Antibody Fv design against mouse StAR-related lipid transfer protein 4 (Stard4)

Target sequence: ASISTKLQNTLIQYHSIKEDEWRVAKKVKDVTVWRKPSEEFNGYLYKAQGVMDDVVNNVIDHIRPGPWRLDWDRLMTSLDVLEHFEENCCVMRYTTAGQLLNIISPREFVDFSYTVGYEEGLLSCGVSVEWSETRPEFVRGYNHPCGWFCVPLKDSPSQSLLTGYIQTDLRGMIPQSAVDTAMASTLANFYSDLRKGLR

Starting binder: VH: QVQLQESGPGLVKPSQTLSLTCTVSGYSISSGYYWGWIRQHPGKGLEWIGSIYHSGSTYYNPSLKSLVTISADTSKNQFSLKLSSVTAADTAVYYCAREVDYYYSEGYMDVWGQGTTVTVSS VL: DIQMTQSPSSVSASVGDRVTITCKASQGINSYLAWYQQKPGKAPEPLIYAASYLQSGVPSRFSGSGSGTDFTLTISSLQPEDFATYYCQQSYSTPYTFGQGTKLEIK

Co-folded model of the target and the binder:
């Protein structure tokens, strides 16, 4: 309860960061990715934004832990719900494929996930938690507070505006240029892959 | 292997609509990737025209305004280009290409057609 | 739109030479750059993506480097089949844009 409230408030704070603090990192196919230095770790907080051709509930249902995520997300290779608290929160463990010719080897994450109302839409947010079980084929990464805001598009109610905030510590020894390339590309491709999955 | 082949008229009169089709073999266009059109002007360089995902999502070069339409026909494994109100400036070799949509390599064209020359002349 | 400027426009070289071609972007594009080779009468063929990663099947004498605004393509020991025109292309933002080309000719 207090973890979810703190997480939600942190994401709302990110959503109010002024436009001039952000620097563009990639801008393709009606998706813009920005970044700024993270206050949580030695790395970047990424912001992404783009319009989805679906209603908020369906967009968020495809992002939050659930049956659809592995159908569309080519980076995510597995997803297990480890603890289920309510319909809107859980602890999940997921894995990602190798990136940049395996310069970024496969990662695993154990995250608390929380979905809640936000204005006329939804916020699905998360943060990594401690989990003692490790597996040798994966590097355990860490997601600092992150999430997806999805609200109806004002002039087109069959569409929604999806805004994400991502700050992932991939851990291990990875060149910074590889991290920068992978993070911005991953966020841009998140939108294109999700659009394919929404039908 | 994956092959792309452009087809359509080589001569088009000014103010008419240029219409080209790309036929894809060795890969289903409904299985992924973006599918794009690029043209090469005489003595100039390459210009990206636009790309389509098989479900109908399209992305166009703003410099071609609203004159361009790209469409896909998954039942024929084809995608097409229409360019309306052509002028002599539209004379070029037109290529279709497969645009990579895969992480870290997205946005480059990994397979190209042979190209088809289109001349706009009265 | 991001302008891509290649230099030189042409270069004459002999088999066995080391050749370097440059590409400059009008703004930072991180490492979102590809290189293509085009032989006369043929379509461009992919060589390098993400500035430095060789496309499958491309000989190891080709290499790419750079990030930000300045990029290079290097051929370490020129072969007869390498005489062609080379183009860079950015994928940092749409519209995608290409350099004007560099023609590599036999001396």

The site on Stard4 includes a lysine-rich strand and loop from Ala25 to Asp30, a helical face from Ser177 to Lys196, and loops bearing Arg74, Leu75 and Leu100. Binder residues are marked heavy or light and numbered sequentially along each chain, without an antibody numbering scheme. All structures here are computed, so every effect on binding is a prediction rather than a measurement. The baseline is the best design so far, initially the starting binder.

Step 1 combines heavy p.Asp101Glu and p.Tyr104Asp in CDR-H3. Heavy Asp101 forms salt bridges with target Arg74 and Lys196, and heavy Tyr104 rests on target Leu100. In predicted binding, the pair underperforms the baseline and is dropped. Heavy Glu101 keeps both bridges but sits near the negative charge of target Asp193, while heavy Asp104 only grazes target Leu100 and Leu101. Either repulsion or lost packing could be responsible.

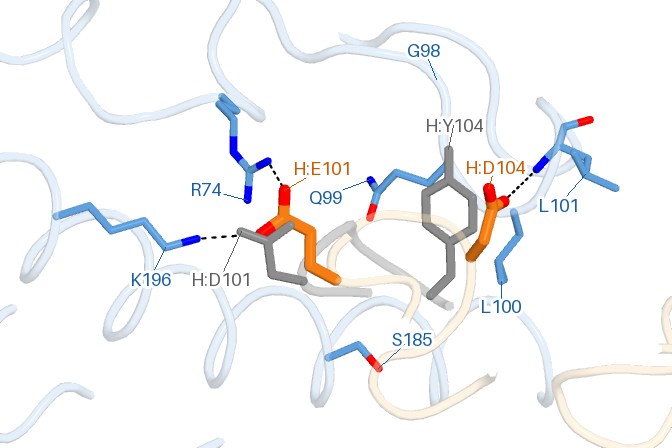
Heavy p.Asp101Glu and p.Tyr104Asp with target Arg74, Leu100 and Lys196, with old side chains gray, new ones orange and target residues blue. The close-ups each come from a single predicted structure, whose polar contacts are dashed; some don't hold up in repeat predictions, and the text doesn't count them.

Step 2 makes heavy p.Asp101Gln alone, replacing the same bridging acid with a neutral amide. This binder is predicted to bind far less well than the baseline and is set aside. It has no reliable placement on the target. Since glutamate retains the bridges, the negative charge probably helps anchor the loop.

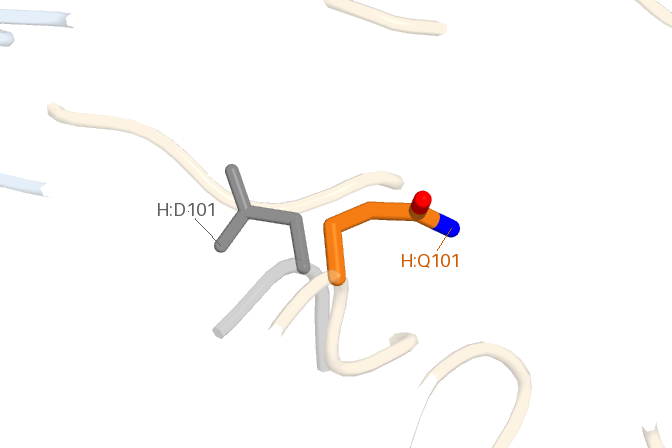
Heavy p.Asp101Gln, with the old binder superimposed on the new pose.

Step 3 pairs heavy p.Tyr104Asp with light p.Tyr92Trp in CDR-L3. Heavy Tyr104 touches target Leu100, while light Tyr92 lies along target Val24 to Lys26 and shares a backbone hydrogen bond with target Lys27. Should the binder carry both, its predicted affinity rises sharply, and this becomes the baseline. The pose shifts: light Trp92 bonds to the backbone of target Ala25 and packs against target Lys26, Thr181 and Ala184. Heavy Asp104 touches target Leu100 and bonds to its backbone. The larger indole plausibly helps by spanning strand and helix, though its effect is not isolated.

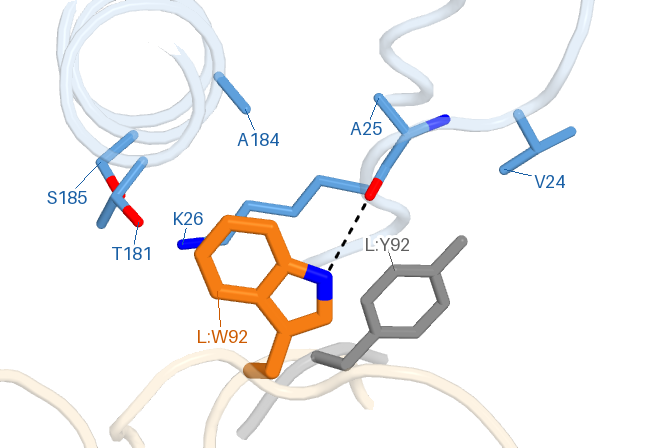
Light p.Tyr92Trp with target Ala25, Lys26, Thr181 and Ala184.

Step 4 applies heavy p.Tyr103Phe and light p.Trp92Tyr. Heavy Tyr103, in CDR-H3, sits against target Arg74, Leu75 and Asn189, and light Trp92 spans strand and helix. The pair's predicted standing is far below the baseline, which stays. The pose moves, and light Tyr92 returns to touching only the strand. Heavy Phe103, lacking the hydroxyl, trades target Arg74 for Gln99. Either change may contribute.

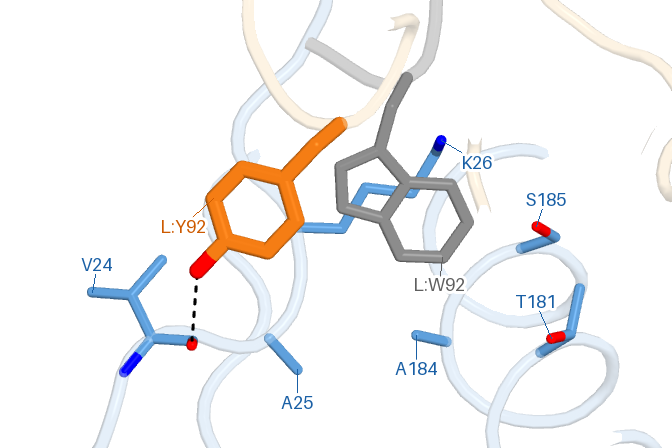
Light p.Trp92Tyr with target Val24, Ala25, Lys26 and Thr181.

Step 5 joins heavy p.Tyr102Ser to light p.Trp92Tyr. Heavy Tyr102, in CDR-H3, has no stable contact in the baseline, whereas light Trp92 touches strand and helix. This binder roughly matches the baseline in modelled binding and is not adopted. Light Tyr92 again contacts only the strand, but heavy Ser102 gains a backbone hydrogen bond to target Asn189. That may offset the missing indole, so tryptophan does not appear indispensable.

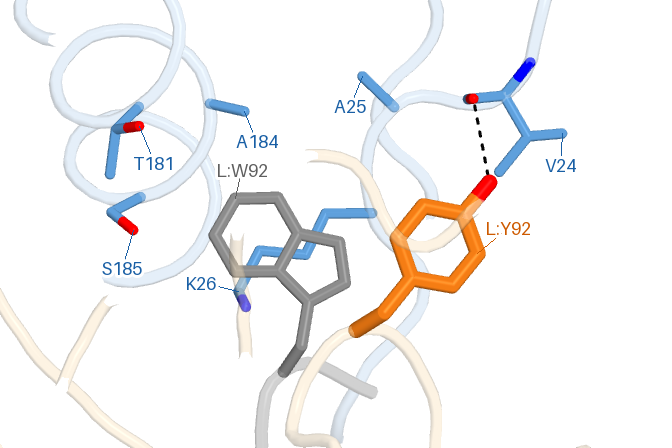
Light p.Trp92Tyr beside target Val24 to Lys26, Thr181 and Ala184.

Step 6 tries heavy p.Asp104Trp with light p.Trp92Tyr. Heavy Asp104 bonds to the backbone of target Leu100, and light Trp92 reaches target Thr181 and Ala184. With both mutations, expected affinity falls steeply, and neither is kept. Heavy Trp104 lies against target Leu100 and Thr181 without the backbone bond, and light Tyr92 leaves the helix. Added bulk seemingly cannot make up for those losses.

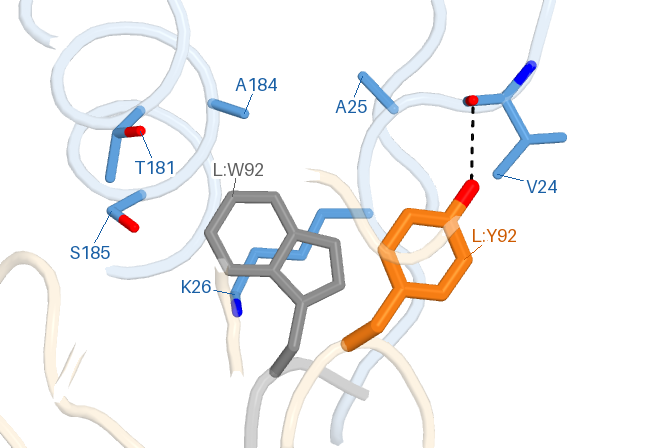
Light p.Trp92Tyr with target Lys26, Thr181, Ala184 and Ser185.

Step 7 combines light p.Asn30His and p.Ser31Asn in CDR-L1 with light p.Trp92Tyr. Light Asn30 hydrogen-bonds to target Thr181, which light Trp92 also touches, and light Ser31 has no lasting partner. The set's computed standing is far below the baseline, so it is discarded. No dependable pose emerges. Changing both partners of target Thr181 may be costly, but there are no new contacts to confirm it.

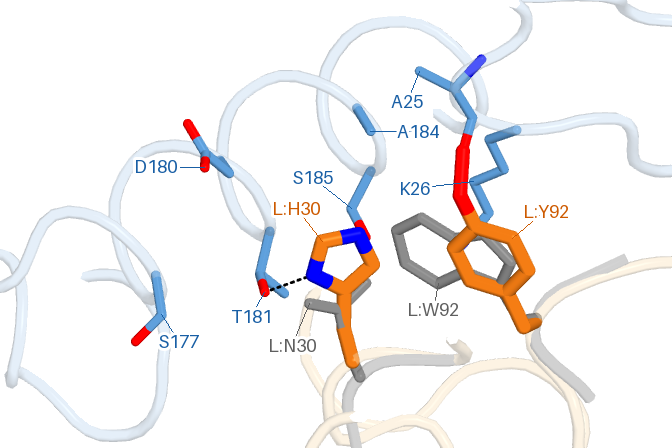
Light p.Trp92Tyr and p.Asn30His with target Ala25, Lys26, Asp180 and Thr181.

Step 8 introduces heavy p.Ser105Ile, light p.Gly28Asp and light p.Ser93Tyr. Only light Ser93, in CDR-L3, has a steady contact, a hydrogen bond to the backbone of target Lys27. This binder outperforms the baseline in predicted binding and replaces it. Light Tyr93 packs against target Lys26 and Lys27, light Trp92 adds target Ser185, and the other two new residues make no steady contact. An aromatic ring suits the long hydrocarbon stems of lysines, making the tyrosine a plausible but unproven cause.

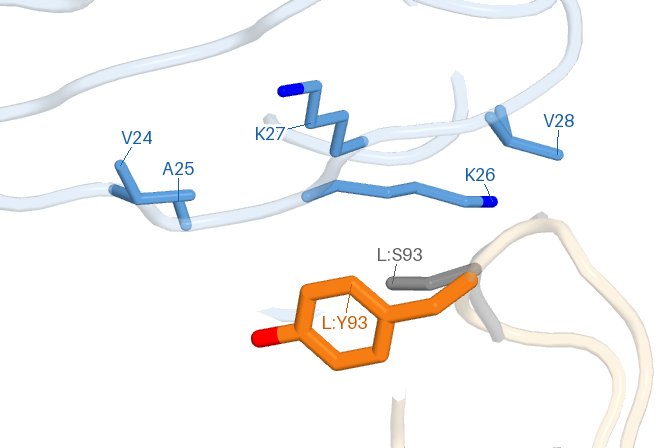
Light p.Ser93Tyr with target Val24 to Val28.

Step 9 makes heavy p.Tyr53Gln, p.Tyr103Gln and p.Glu106Leu, plus light p.Tyr53Val and p.Thr94Gln. Heavy Tyr53 touches target Lys196, heavy Tyr103 meets target Arg74, Leu75 and Asn189, and heavy Glu106 forms a salt bridge with target Lys26. Light Tyr53 rests on target Leu101, and light Thr94 bonds to the target backbone at Lys27 and Lys29. Should the binder carry all five, its predicted affinity drops sharply, so the baseline stands. The complex cannot be placed with confidence. Removing three rings and a charge pair probably costs too much, though no single mutation can be blamed.

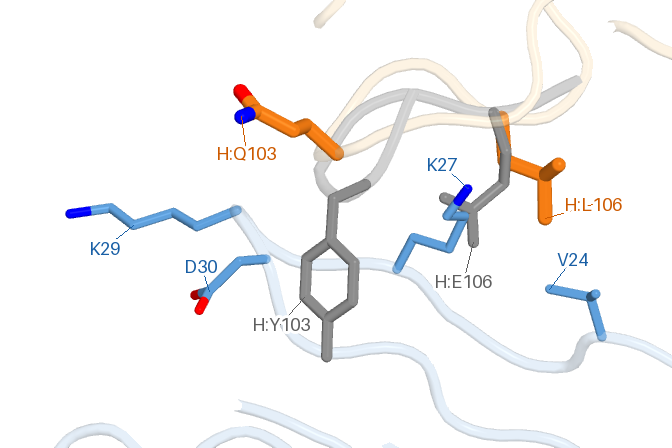
Heavy p.Tyr103Gln and p.Glu106Leu near target Val24, Lys27, Lys29 and Asp30, with the old binder overlaid on the new pose.

Step 10 applies heavy p.Tyr34Phe and p.Tyr53Asp with light p.Asn30Leu and p.Trp92Ser. Heavy Tyr34 in CDR-H1 touches target Lys29 and Lys196, and heavy Tyr53 in CDR-H2 shares the latter. Both light residues contact target Thr181. Predicted standing is about level with the baseline, which is retained. In a shifted pose, heavy Phe34 keeps target Lys29 and heavy Asp53 keeps target Lys196. Light Leu30 moves to target Ala25 and Arg35, and light Ser92 bonds to the strand backbone. New hydrogen bonds from heavy Ser55 to target Arg199 may help balance the lost helix contacts.

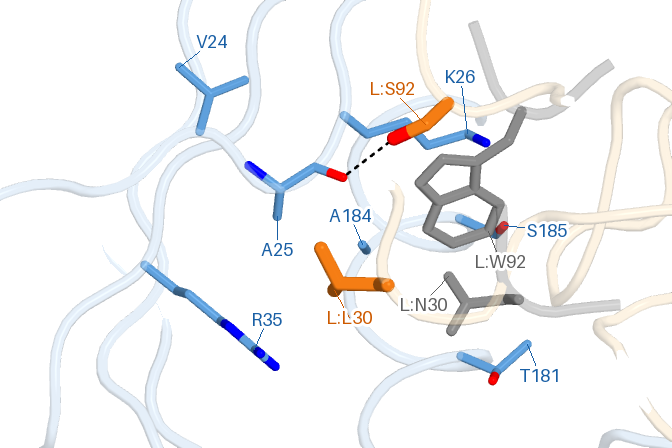
Light p.Trp92Ser and p.Asn30Leu with target Ala25, Lys26, Arg35 and Thr181.

Step 11 brings heavy p.Ser57Asn and p.Tyr102Glu together with light p.Lys24Arg, p.Asn30Tyr and p.Tyr53Thr. Light Asn30 bonds to target Thr181, light Tyr53 in CDR-L2 touches target Leu101, and heavy Tyr102 brushes target Arg74. The other two have no steady partner. This binder is predicted to outperform the baseline, and all five mutations carry forward. Light Tyr30 lies against target Asp180 and Thr181, and heavy Asn57 reaches target Arg195. Heavy Glu102 only brushes target Arg74, while light Arg24 and Thr53 make no stable contact. Heavy Asp101 regains its bridge to target Arg74, although it now lies near target Asp193. Broader coverage of the helix is a likely reason, but credit cannot be divided.

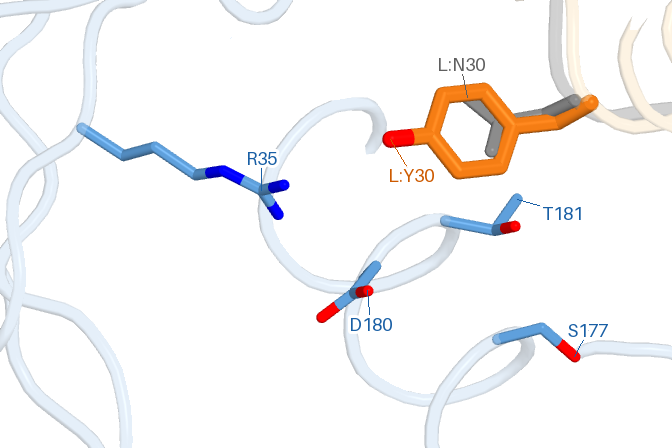
Light p.Asn30Tyr with target Arg35, Ser177, Asp180 and Thr181.

Step 12 makes heavy p.Ile105Val at a CDR-H3 position with no consistent target contact. With this mutation, expected affinity holds about steady, and isoleucine stays. Valine finds no partner either, which probably explains why losing one carbon matters little despite small rearrangements nearby.

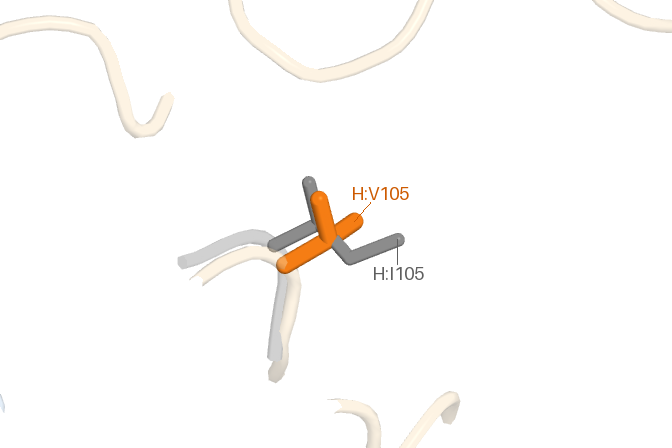
Heavy p.Ile105Val, with no target residue near enough to draw.

Step 13 pairs heavy p.Tyr59Gln with light p.Thr94Trp. Heavy Tyr59, in CDR-H2, covers target Lys29 and Asp30. Light Thr94 touches target Val28 and bonds to the backbone on either side. The pair's predicted standing is far below the baseline, and it is dropped. The pose is too uncertain to read. Tryptophan may crowd the strand where threonine fits, or the lost heavy-chain ring may matter.

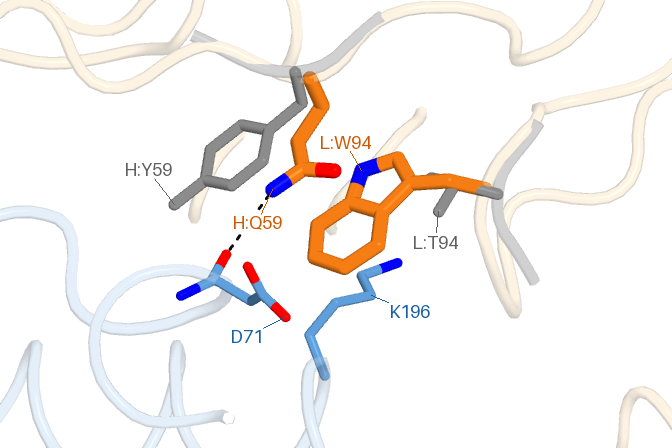
Heavy p.Tyr59Gln and light p.Thr94Trp near target Asp71 and Lys196, with the old binder superimposed on the new pose.

Step 14 makes light p.Asp28Glu in CDR-L1, where aspartate has no steady partner. This binder approximately matches the baseline in computed binding, so aspartate remains. Glutamate keeps the charge and likewise makes no lasting contact, which probably accounts for the tie.

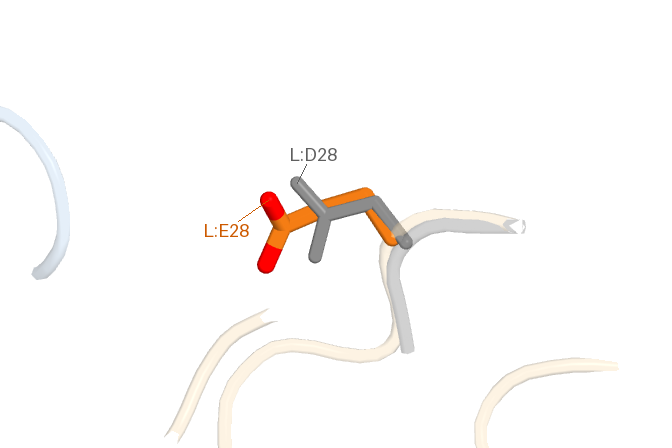
Light p.Asp28Glu, with no target residue close enough to show.

The best design combines steps 3, 8 and 11, has a confidently modelled interface, and is predicted to bind far better than the start.

Final binder: VH: QVQLQESGPGLVKPSQTLSLTCTVSGYSISSGYYWGWIRQHPGKGLEWIGSIYHSGNTYYNPSLKSLVTISADTSKNQFSLKLSSVTAADTAVYYCAREVDEYDIEGYMDVWGQGTTVTVSS VL: DIQMTQSPSSVSASVGDRVTITCRASQDIYSYLAWYQQKPGKAPEPLIYAASTLQSGVPSRFSGSGSGTDFTLTISSLQPEDFATYYCQQSWYTPYTFGQGTKLEIK

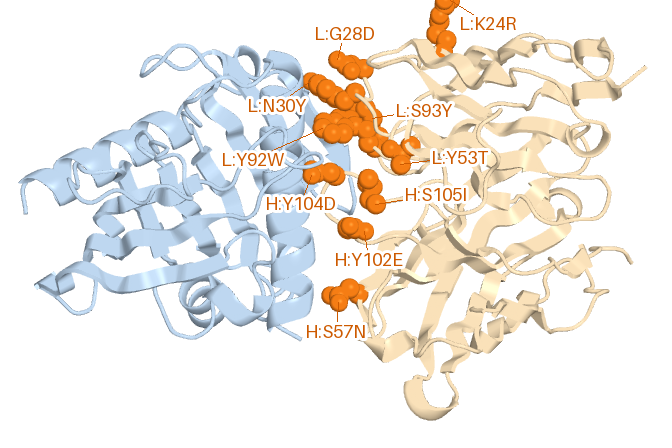
The whole final complex, with the target pale blue, the binder pale orange and side chains that differ from the start as orange spheres.

The predictions favor acids facing this target's basic residues. The clearest case is heavy Asp101 between target Arg74 and Lys196, where glutamine alone causes a large predicted loss. Heavy Glu99 and Glu106 pair with target Lys29 and Lys26 respectively, though neither is tested alone. Along the strand and its loop, the favored design uses small, hydrogen-bonding light Thr94 beside aromatic light Tyr93 and heavy Tyr59. On the helix it places rings at light 30, light 92 and heavy 103, while heavy Asp104 bonds to the backbone of target Leu100. These preferences come from combined mutations, and smaller residues at light 92 can tie when other positions change too.

Conservative swaps at heavy 105 and light 28 make little predicted difference. The predictions argue against neutralizing heavy 101 and, less certainly, against enlarging light 94, removing the tyrosines at heavy 59 and 103, or giving up light Trp92 without a compensating contact.